# Designing a minibinder against slr1840

The target is the uncharacterized protein slr1840 from Synechocystis sp.

Target sequence: MRQILIAPDSFKGTLSAGEVCQIALDVLAPEFDCVAHPLADGGEGTLEAIANNLDGQWQTVRVQGPLPDQTVDACYLWLPQEETAVIEMARASGLPLVPVGEHNPEIATSYGTGELITHAARRGAKQIQLAIGGSATNDAGLGLLMALGWQFLDSQGQSVGWGGQALGKVAEIIPPVLNAFPQVTVLCDVTNPFYGANGAAQVYAPQKGADPAMVQRLDQGLRHFARVVREFDGFEINFPRAGAAGGMGGGVAWALETKIESGFTAIAKLTQLEQAMAGCDLVITGEGCFDHQSPQGKVVGGVLELAKKINKPAIIVAGQCQLSQTVLPNVLKIFSLVGPDMPLEKALQHPQTALKKRLVQVKQYLIQSQN

Starting binder sequence: SDEVEELARQIRSLASSIFSIARYLKKRGDKDAADKLRELAQRIRDLAEKFEETGNPEYLKQAAELVEEVAELIDEVLEKAEKTGDPRLAKFAEELAEFIEELAERLEK

Structure prediction before any mutation:
Amino acid sequence: MRQILIAPDSFKGTLSAGEVCQIALDVLAPEFDCVAHPLADGGEGTLEAIANNLDGQWQTVRVQGPLPDQTVDACYLWLPQEETAVIEMARASGLPLVPVGEHNPEIATSYGTGELITHAARRGAKQIQLAIGGSATNDAGLGLLMALGWQFLDSQGQSVGWGGQALGKVAEIIPPVLNAFPQVTVLCDVTNPFYGANGAAQVYAPQKGADPAMVQRLDQGLRHFARVVREFDGFEINFPRAGAAGGMGGGVAWALETKIESGFTAIAKLTQLEQAMAGCDLVITGEGCFDHQSPQGKVVGGVLELAKKINKPAIIVAGQCQLSQTVLPNVLKIFSLVGPDMPLEKALQHPQTALKKRLVQVKQYLIQSQN
Amino acid sequence: SDEVEELARQIRSLASSIFSIARYLKKRGDKDAADKLRELAQRIRDLAEKFEETGNPEYLKQAAELVEEVAELIDEVLEKAEKTGDPRLAKFAEELAEFIEELAERLEK
């Protein structure tokens, strides 16, 4: 009996990775021994993908939202066997929590994400996987650190307050009394430095609501904070990836000595993807990619790279794909949901039907190629 | 290991607290003590990194010796501030003493 690993990303906007797996199981499982292994890249759907692979307990905590007068019920995933909490910053401090007309990275705070970390630590977490995509903030993690007991004071000895506007006011840093916080790993795929032309403010603050004048103020605030950190303990905060999530990458690396991993790599390790793939004869992976101009995503690319490393053949199922099998030597075949028999409009309106139709074709291909 | 990484983080966190105390003393005008603390904190942080990279307990032992040196310096500063007292330094000295005991226990392993 051929064993098949079903290891897809979500088809974003249409199907979760778990839904893709379930449809594949329904189509293929009568003829093949299938193992579902839904994946994510550290962005949307990360907690759900992990929960589908591991025995986890959802934890809901009422925390500070991104706006100063806002509270939210934010969840994270507690994995007691792994002594690990998986936290998505966007659930407490994310841009989707802010009404469109109120987007303002000068006031948005990461404080609620710090409250989730505190809750997980009290629950017994030894490790935290922190996904930082989709943030509303440009505060360098200042709010998060304040929730963990850090004080940031201005020249008059007063708290600088929250938001990106606070960064330029920092004159004194008072770390908390010595604490044993769990090891934090930041899931990060951007390489932007803390400040400058390619930094957090210049590149990402506009999509968080900053006009050009605000971008300049935020970038200058980040530069000032970098100087204060350097004067404090000599740490150079302006390194690659430090600009992620409005400077969160740099702030927590400095203060919490975080490890940084790609989202896919961290999730693959946590869910033991390599071990699962080694136990199978074939991998089916895929992504939504309905914009045929896009290259393959981080999940598909990572699965294919691992499959090549351990000599496993692969099949790709995607919304649209222009890649040739000749440039992907371990890929047996690529199936696109969109085609002559399934126009883009129908595929978007009926994604489950489109996927099922292609998976029937995958099944027939696999039966024929074995014979 | 997880234990080596956890202990190294605790030592670096202590170094961060020593940097904070050094800055506080510099603002008070106690520049000689501040400079010494800052130098010790840098060395402690460097030793914690080497301990984490290698797992070699000799680096942990050297860091513990420097932490004791910090404690002695803080005690000297507290004695000189006898009339005014210093609750922040006194609390830090108590936390240092607790951490030194923890380091000694771990070095037995």
């Amino acid at each position: 009996m051929r064993q098949i690993l079903i290891a897809p990303d979500s088809f974003k906007g249409t199907l979760s990775a778990g839904e893709v797996c379930q449809i594949a199981l329904d189509v293929l499982a009568p003829e093949f021994d299938c193992v579902a292994h839904p994946l994510a890249d550290g962005g949307e759907g990360t907690l759900e993908a992990i929960a589908n692979n591991l025995d986890g307990q959802w934890q809901t905590v009422r925390v500070q939202g991104p706006l100063p007068d806002q509270t939210v019920d934010a969840c994270y995933l507690w994995l007691p066997q792994e002594e690990t909490a998986v936290i998505e910053m966007a659930r407490a401090s994310g841009l989707p929590l802010v009404p469109v007309g109120e987007h303002n990275p000068e006031i948005a705070t990461s404080y609620g994400t710090g409250e989730l970390i505190t809750h997980a630590a009290r629950r017994g977490a030894k490790q935290i996987q922190l996904a930082i995509g989709g943030s509303a903030t440009n505060d360098a993690g200042l709010g998060l650190l304040m929730a963990l007991g850090w004080q940031f004071l201005d020249s008059q000895g007063q708290s600088v307050g929250w938001g990106g506007q606070a960064l330029g006011k920092v004159a004194e840093i008072i770390p908390p009394v010595l604490n044993a916080f769990p090891q934090v790993t930041v899931l990060c795929d951007v390489t932007n430095p803390f400040y400058g032309a390619n930094g957090a403010a210049q590149v990402y603050a506009p999509q968080k609501g900053a006009d050009p004048a605000m971008v300049q103020r935020l970038d200058q605030g980040l530069r000032h904070f970098a100087r204060v950190v350097r004067e404090f303990d000599g740490f150079e905060i302006n390194f690659p990836r430090a600009g992620a999530a409005g400077g969160m990458g740099g702030g927590v690396a400095w203060a919490l000595e975080t490890k940084i991993e790609s989202g896919f790599t961290a999730i693959a390790k946590l869910t033991q993807l390599e071990q699962a793939m080694a136990g199978c004869d074939l991998v089916i992976t895929g992504e939504g990619c309905f914009d045929h101009q896009s290259p393959q995503g981080k999940v598909v690319g990572g699965v294919l790279e691992l499959a090549k490393k351990i000599n496993k053949p692969a099949i790709i199922v995607a919304g649209q794909c222009q890649l040739s099998q000749t440039v992907l030597p371990n890929v047996l075949k690529i199936f696109s949901l969109v085609g002559p028999d399934m126009p883009l409009e129908k595929a978007l309106q009926h994604p489950q039907t489109a996927l099922k139709k292609r998976l029937v074709q995958v099944k027939q291909y696999l039966i024929q190629s074995q014979n | 290991s997880d234990e080596v990484e956890e202990l190294a983080r605790q030592i670096r966190s202590l170094a961060s607290s020593i940097f904070s105390i050094a800055r506080y003393l510099k603002k008070r005008g106690d520049k000689d003590a501040a400079d010494k603390l800052r130098e010790l904190a840098q060395r402690i942080r460097d030793l914690a990194e080497k301990f984490e990279e290698t797992g070699n307990p000799e680096y942990l032992k050297q860091a513990a010796e420097l932490v004791e040196e910090v404690a002695e310096l803080i005690d000297e500063v507290l004695e000189k501030a006898e009339k005014t007292g210093d609750p922040r330094l006194a609390k830090f000295a108590e936390e240092l003493a607790e951490f030194i005991e923890e380091l000694a226990e771990r070095l037995e392993k």

All structures and outcomes here are computed predictions, not measurements, and real binding may differ.

## The face of binder helix 1

Trial 1 makes S17L/S20Y/E95Q, changing two serines on helix 1 and a glutamate on helix 4. The starting design has no reliable placement on the target, so these residues have no contacts to assign. The variant ranks just as poorly and is dropped. Despite its added hydrophobic surface, it finds no settled position either.

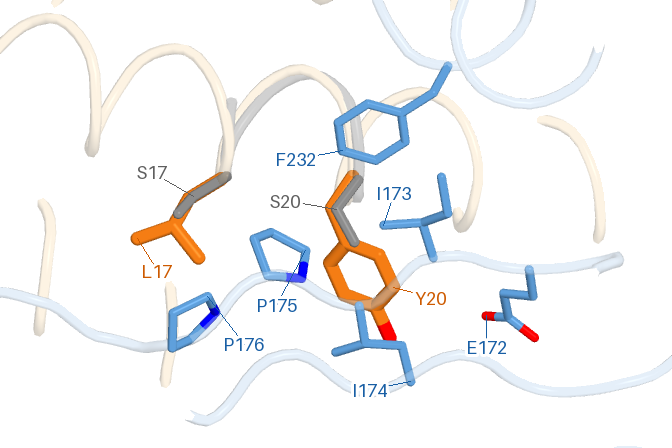
Binder edits S20Y and S17L (old side chains gray, new ones orange) are shown with target I174, P175 and F232 (blue). Dashes in these pictures mark polar contacts in a single prediction; the text counts only contacts that most of the models share.

Trial 2 tries S16F on the starting design, replacing another serine without a defined partner. The ranking stays equally poor. One aromatic ring here is not enough to establish an interface, and the starting design remains the current lead.

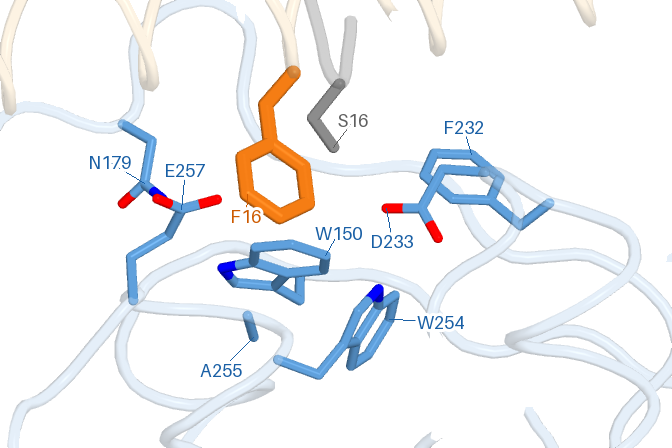
Binder edit S16F is shown with target W150, F232, D233 and E257.

Trial 3 changes three helix 1 serines, again without assignable contacts, through S13Y/S16K/S17L. This design outperforms the start by a wide margin in silico and becomes the current lead.

Binder Y13 lies against target W150, L178 and F181 and hydrogen bonds to the P176 backbone. Binder K16 contacts target W150, F232, W254 and A255, forms salt bridges with D233 and E257, and hydrogen bonds to the W254 backbone. Binder L17 covers target P175, V177 and L178. Residues three or four apart share a helical face, so these probably work as one patch, burying nonpolar surface while polar bonds fix the orientation. No single edit can take the credit.

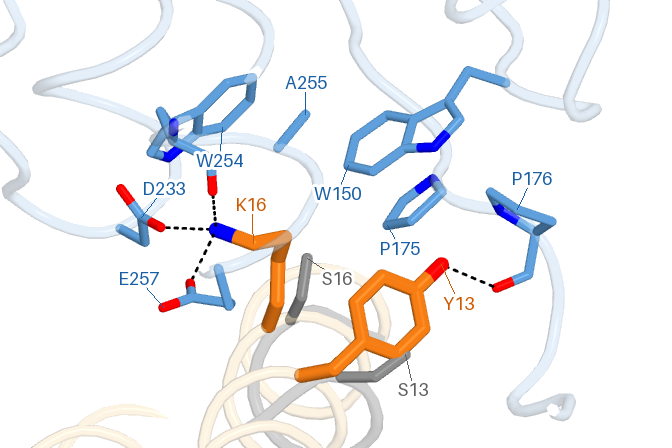
Binder edits S16K and S13Y are shown with target W150, P176, D233 and E257.

## Contacts around target V177 and F232

Trial 4 makes F99Y on helix 4, where the phenylalanine rests on target L178. Predicted affinity is about the same, and the edit is not kept. The tyrosine touches target V177 and N179 instead, apparently trading one contact with this loop for others of similar value.

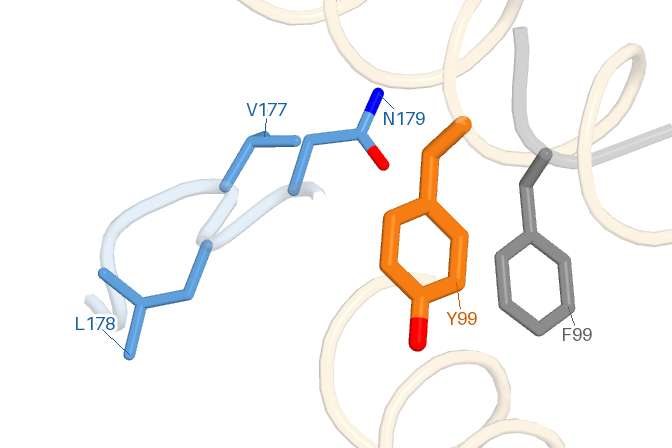
Binder edit F99Y is shown with target V177, L178 and N179, with the old binder laid onto the new pose.

Trial 5 makes F19N/E95L. Binder F19 touches target F232 and D233, while binder E95 touches target V177. The variant ranks slightly worse and is set aside. Both new residues keep those partners, though binder L17 loses target V177. A small, polar asparagine may cover target F232 less well than a ring does, but either edit could be responsible.

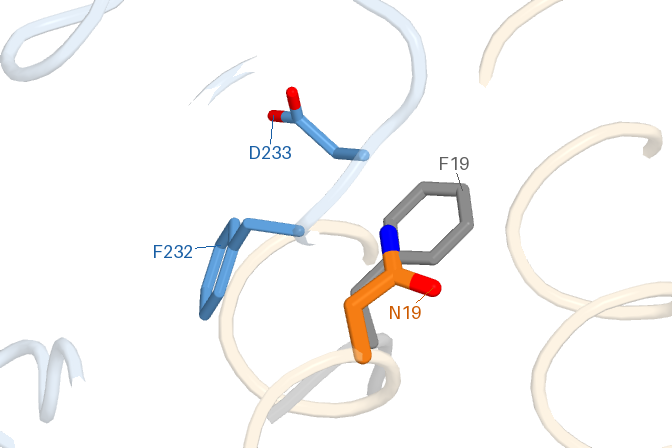
Binder edit F19N is shown with target F232 and D233.

## Target W150 and the neighboring loop

Trial 6 makes Y13W/S20Y. Binder Y13 contacts target W150, L178, F181 and the P176 backbone, and binder S20 meets target P175 and F232. Predicted affinity is slightly higher, so both edits enter the current lead.

The tryptophan sits against target W150, P175 and P176, without the tyrosine's hydrogen bond. Binder Y20 keeps the serine's partners and extends to target I173 and I174. Elsewhere, binder R23 and R88 gain salt bridges to target E231 and E172, respectively. Broader nonpolar coverage could explain the small gain, which belongs to the pair of edits.

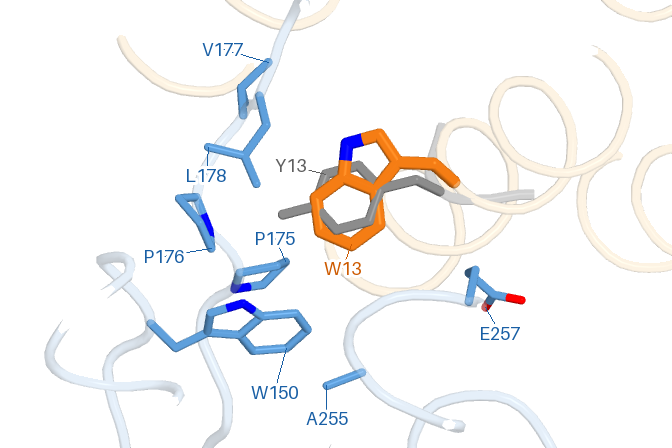
Binder edit Y13W is shown with target W150, P175, P176 and L178.

Trial 7 makes W13Y/R28N/F99W. Binder W13 touches target W150 and the two prolines, binder R28 has no lasting contact, and binder F99 now meets target N179. The ranking hardly moves, and the current lead stays. The tyrosine regains its bond to the target P176 backbone and binder W99 adds target V177, but binder F19 and Y20 each lose a nonpolar partner. Gains and losses may cancel.

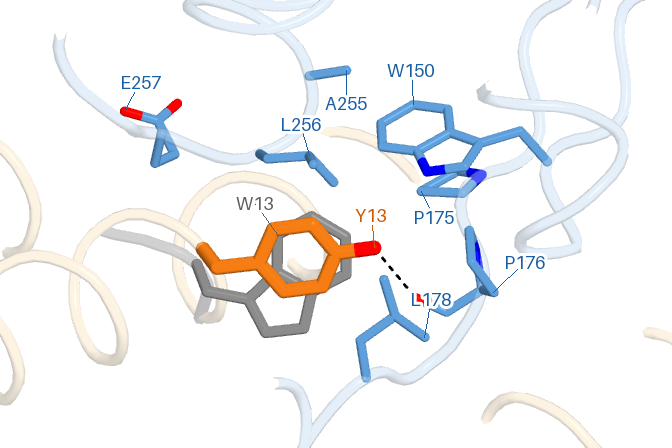
Binder edit W13Y is shown with target W150, P176, L178 and E257.

Trial 8 makes Q10R/E95Q. Binder Q10 only grazes target N179, and binder E95 lies against target V177. This variant underperforms in silico and is discarded. The arginine finds no steady partner, while the new glutamine hydrogen bonds to the target V177 backbone in place of the earlier packing. Binder L17, F19 and Y20 lose contact with target V177, F232 and I173, respectively, so looser packing along helix 1 is a plausible cause.

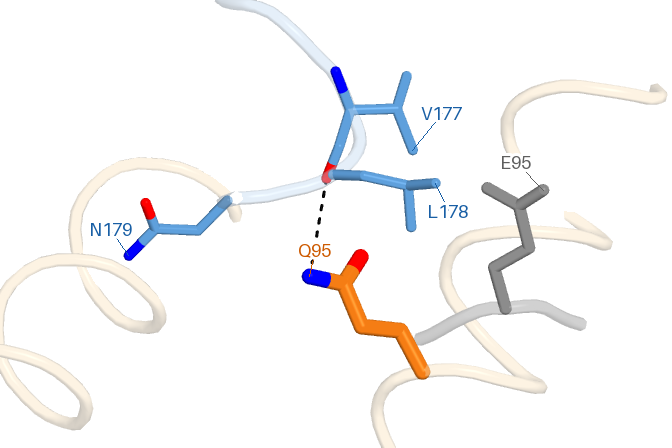
Binder edit E95Q is shown with target V177, L178 and N179, with the old binder laid onto the new pose.

Trial 9 makes Q10M/W13Y, replacing the glutamine that brushes target N179 and the tryptophan beside target W150. It ranks level with the current lead, which is retained. Methionine also only skims target N179, so it probably buries little surface. The tyrosine again contacts target W150 and L178 and bonds to the P176 backbone, suggesting that either aromatic residue suits this site.

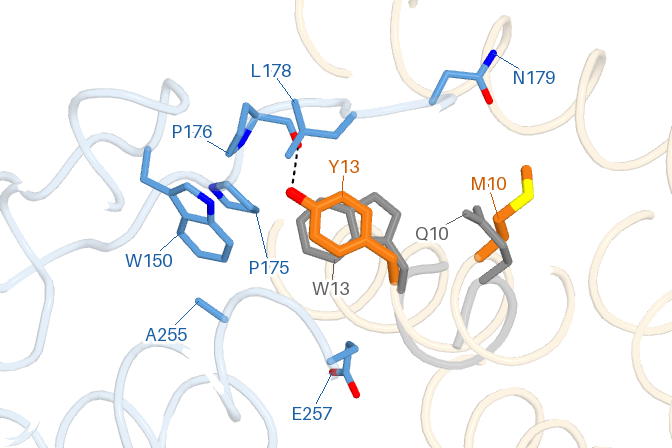
Binder edits W13Y and Q10M are shown with target W150, P176, L178 and N179.

Trial 10 makes W13Y/K27R/E95Q. Binder W13 rests on target W150 and the prolines, binder K27 lightly touches target A171 and E172, and binder E95 meets target V177. Predicted affinity is essentially unchanged, and nothing is carried forward.

The arginine bonds to the target A171 backbone and forms a salt bridge with E172, but binder R88 loses its own bridge to that glutamate, perhaps leaving no net benefit. Binder Q95 keeps the packing on target V177 this time. E95Q is thus tolerated in this combination, and trial 8 cannot simply be blamed on it.

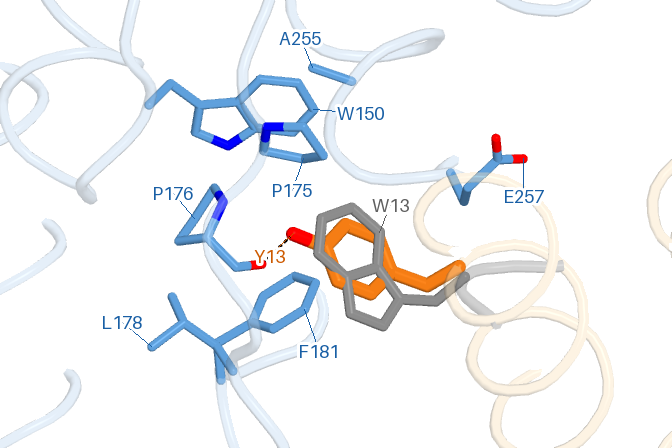
Binder edit W13Y is shown with target W150, P176, F181 and E257.

## The surface around target D233 and E257

Trial 11 makes F19D/R23K. Binder F19 lies on target F232 and D233, while binder R23 holds target E231 through packing, a salt bridge and a backbone hydrogen bond. Predicted affinity is lower, so the current lead stands.

The aspartate puts a negative charge beside target D233, the lysine scarcely reaches target E231, and binder K16 loses its bridge to target E257. Charge repulsion and the loss of arginine's broad hydrogen-bonding group may both contribute.

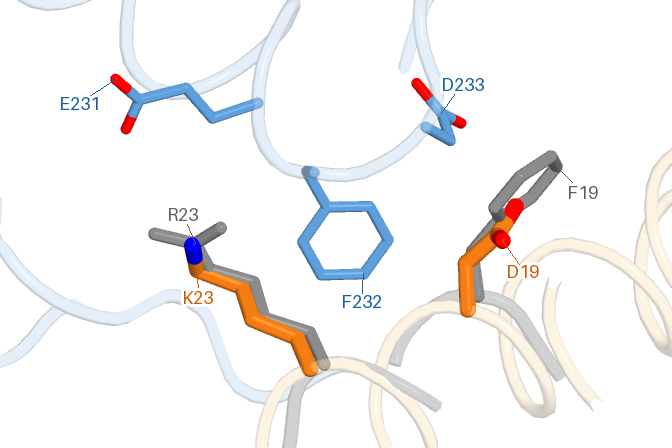
Binder edits F19D and R23K are shown with target E231, F232 and D233.

Trial 12 makes W13Y/Q42Y/K80L. Binder W13 contacts target W150, P175 and P176, whereas binder Q42 on helix 2 and K80 on helix 3 have no stable target partner. The design ranks slightly better and becomes the current lead.

Binder Y13 meets target W150, L178 and E257 and bonds to the P176 backbone. Binder Y42 just brushes target D233 and G234, and binder L80 makes no steady contact. Binder F99 gains target V177 and L178, but other contacts disappear. Since W13Y also appears in three neutral trials, these contacts do not clearly explain the gain.

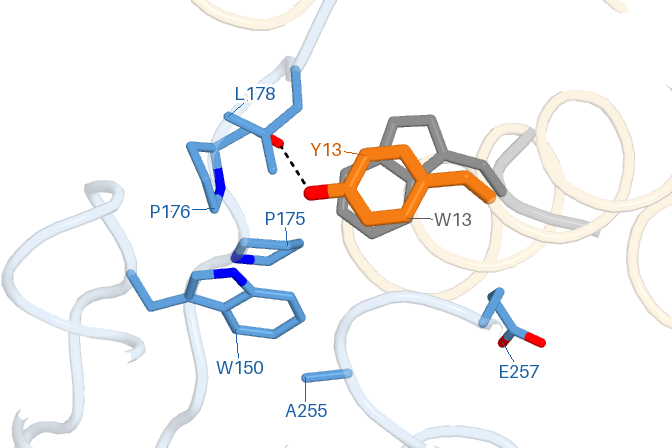
Binder edit W13Y is shown with target W150, P175, P176, L178 and E257.

Trial 13 makes R9Y. The arginine touches target Q183 and E257 and hydrogen bonds to the F181 backbone. The variant performs about equally in silico and is not adopted. Tyrosine preserves the packing without that bond, and new contacts, including one from binder Q10 to the target N179 backbone, may compensate.

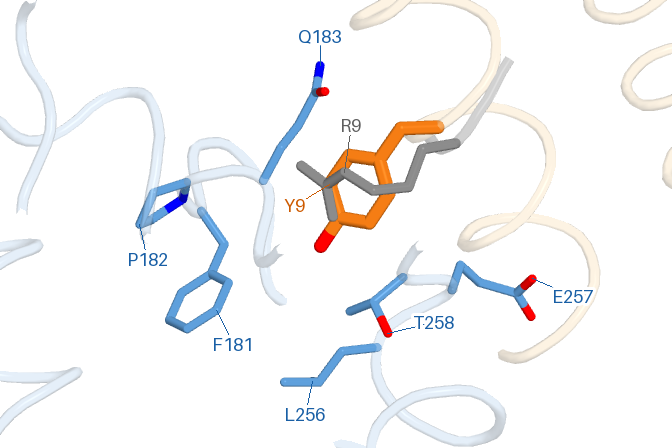
Binder edit R9Y is shown with target F181, Q183 and E257.

Trial 14 makes E6L/K16L. Binder E6 grazes target Q183, while binder K16 lies along target W150 and F232, bridges D233 and E257, and bonds to the W254 backbone. The ranking is much the same, and the current lead is kept. Binder L6 has no steady contact, and binder L16 nestles against target W150, P175 and F232. Nonpolar packing may be able to stand in for the lysine's polar bonds.

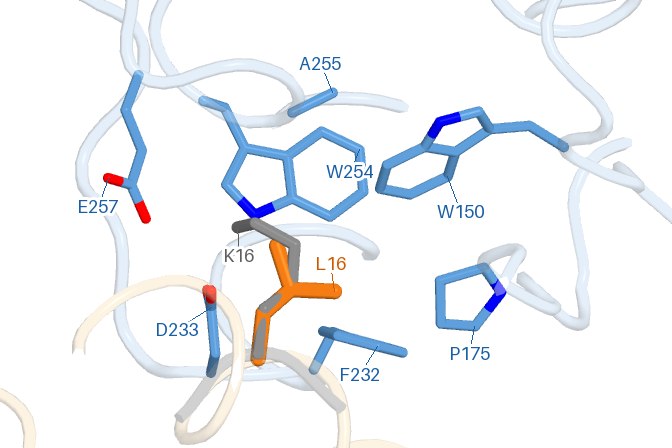
Binder edit K16L is shown with target W150, P175, F232, D233 and E257.

## The whole interface

The best design comes from trial 12. It differs from the start by S13Y/S16K/S17L/S20Y/Q42Y/K80L, ranks far better, and has a confidently predicted interface.

Final binder sequence: SDEVEELARQIRYLAKLIFYIARYLKKRGDKDAADKLRELAYRIRDLAEKFEETGNPEYLKQAAELVEEVAELIDEVLELAEKTGDPRLAKFAEELAEFIEELAERLEK

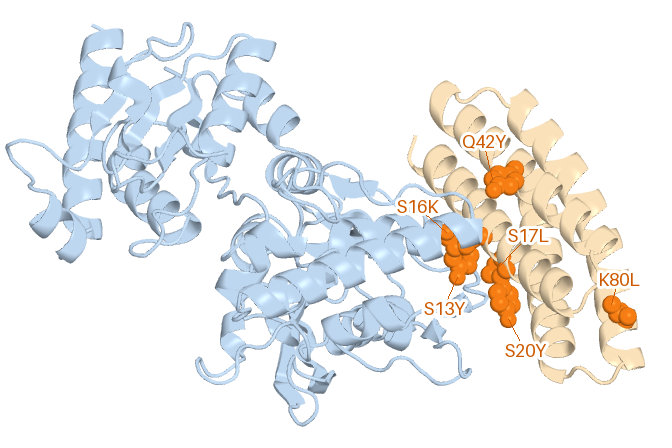
The final complex is shown with the target pale blue, the binder pale orange and side chains that differ from the start as orange spheres.

The predictions favor an interface centered on binder helix 1: tyrosine or tryptophan at 13 against target W150, lysine or leucine at 16 by target W150 and F232, leucine at 17 on target P175 and V177, and tyrosine at 20 reaching target I174. These preferences come from combined edits, so their individual weights remain uncertain.

Around this center, the modelled complex pairs binder R12 with target E257, binder R23 with the target E231 backbone, and binder R45 with target D233. Binder F92, E95 and F99 cover the target loop at V177, and position 99 also tolerates tyrosine.

The predictions favor keeping phenylalanine at binder position 19 and arginine at 23. They disfavor the combinations that make position 19 small and polar, especially the one placing an acid beside target D233, as well as Q10R/E95Q, which loosens the modelled packing of helix 1.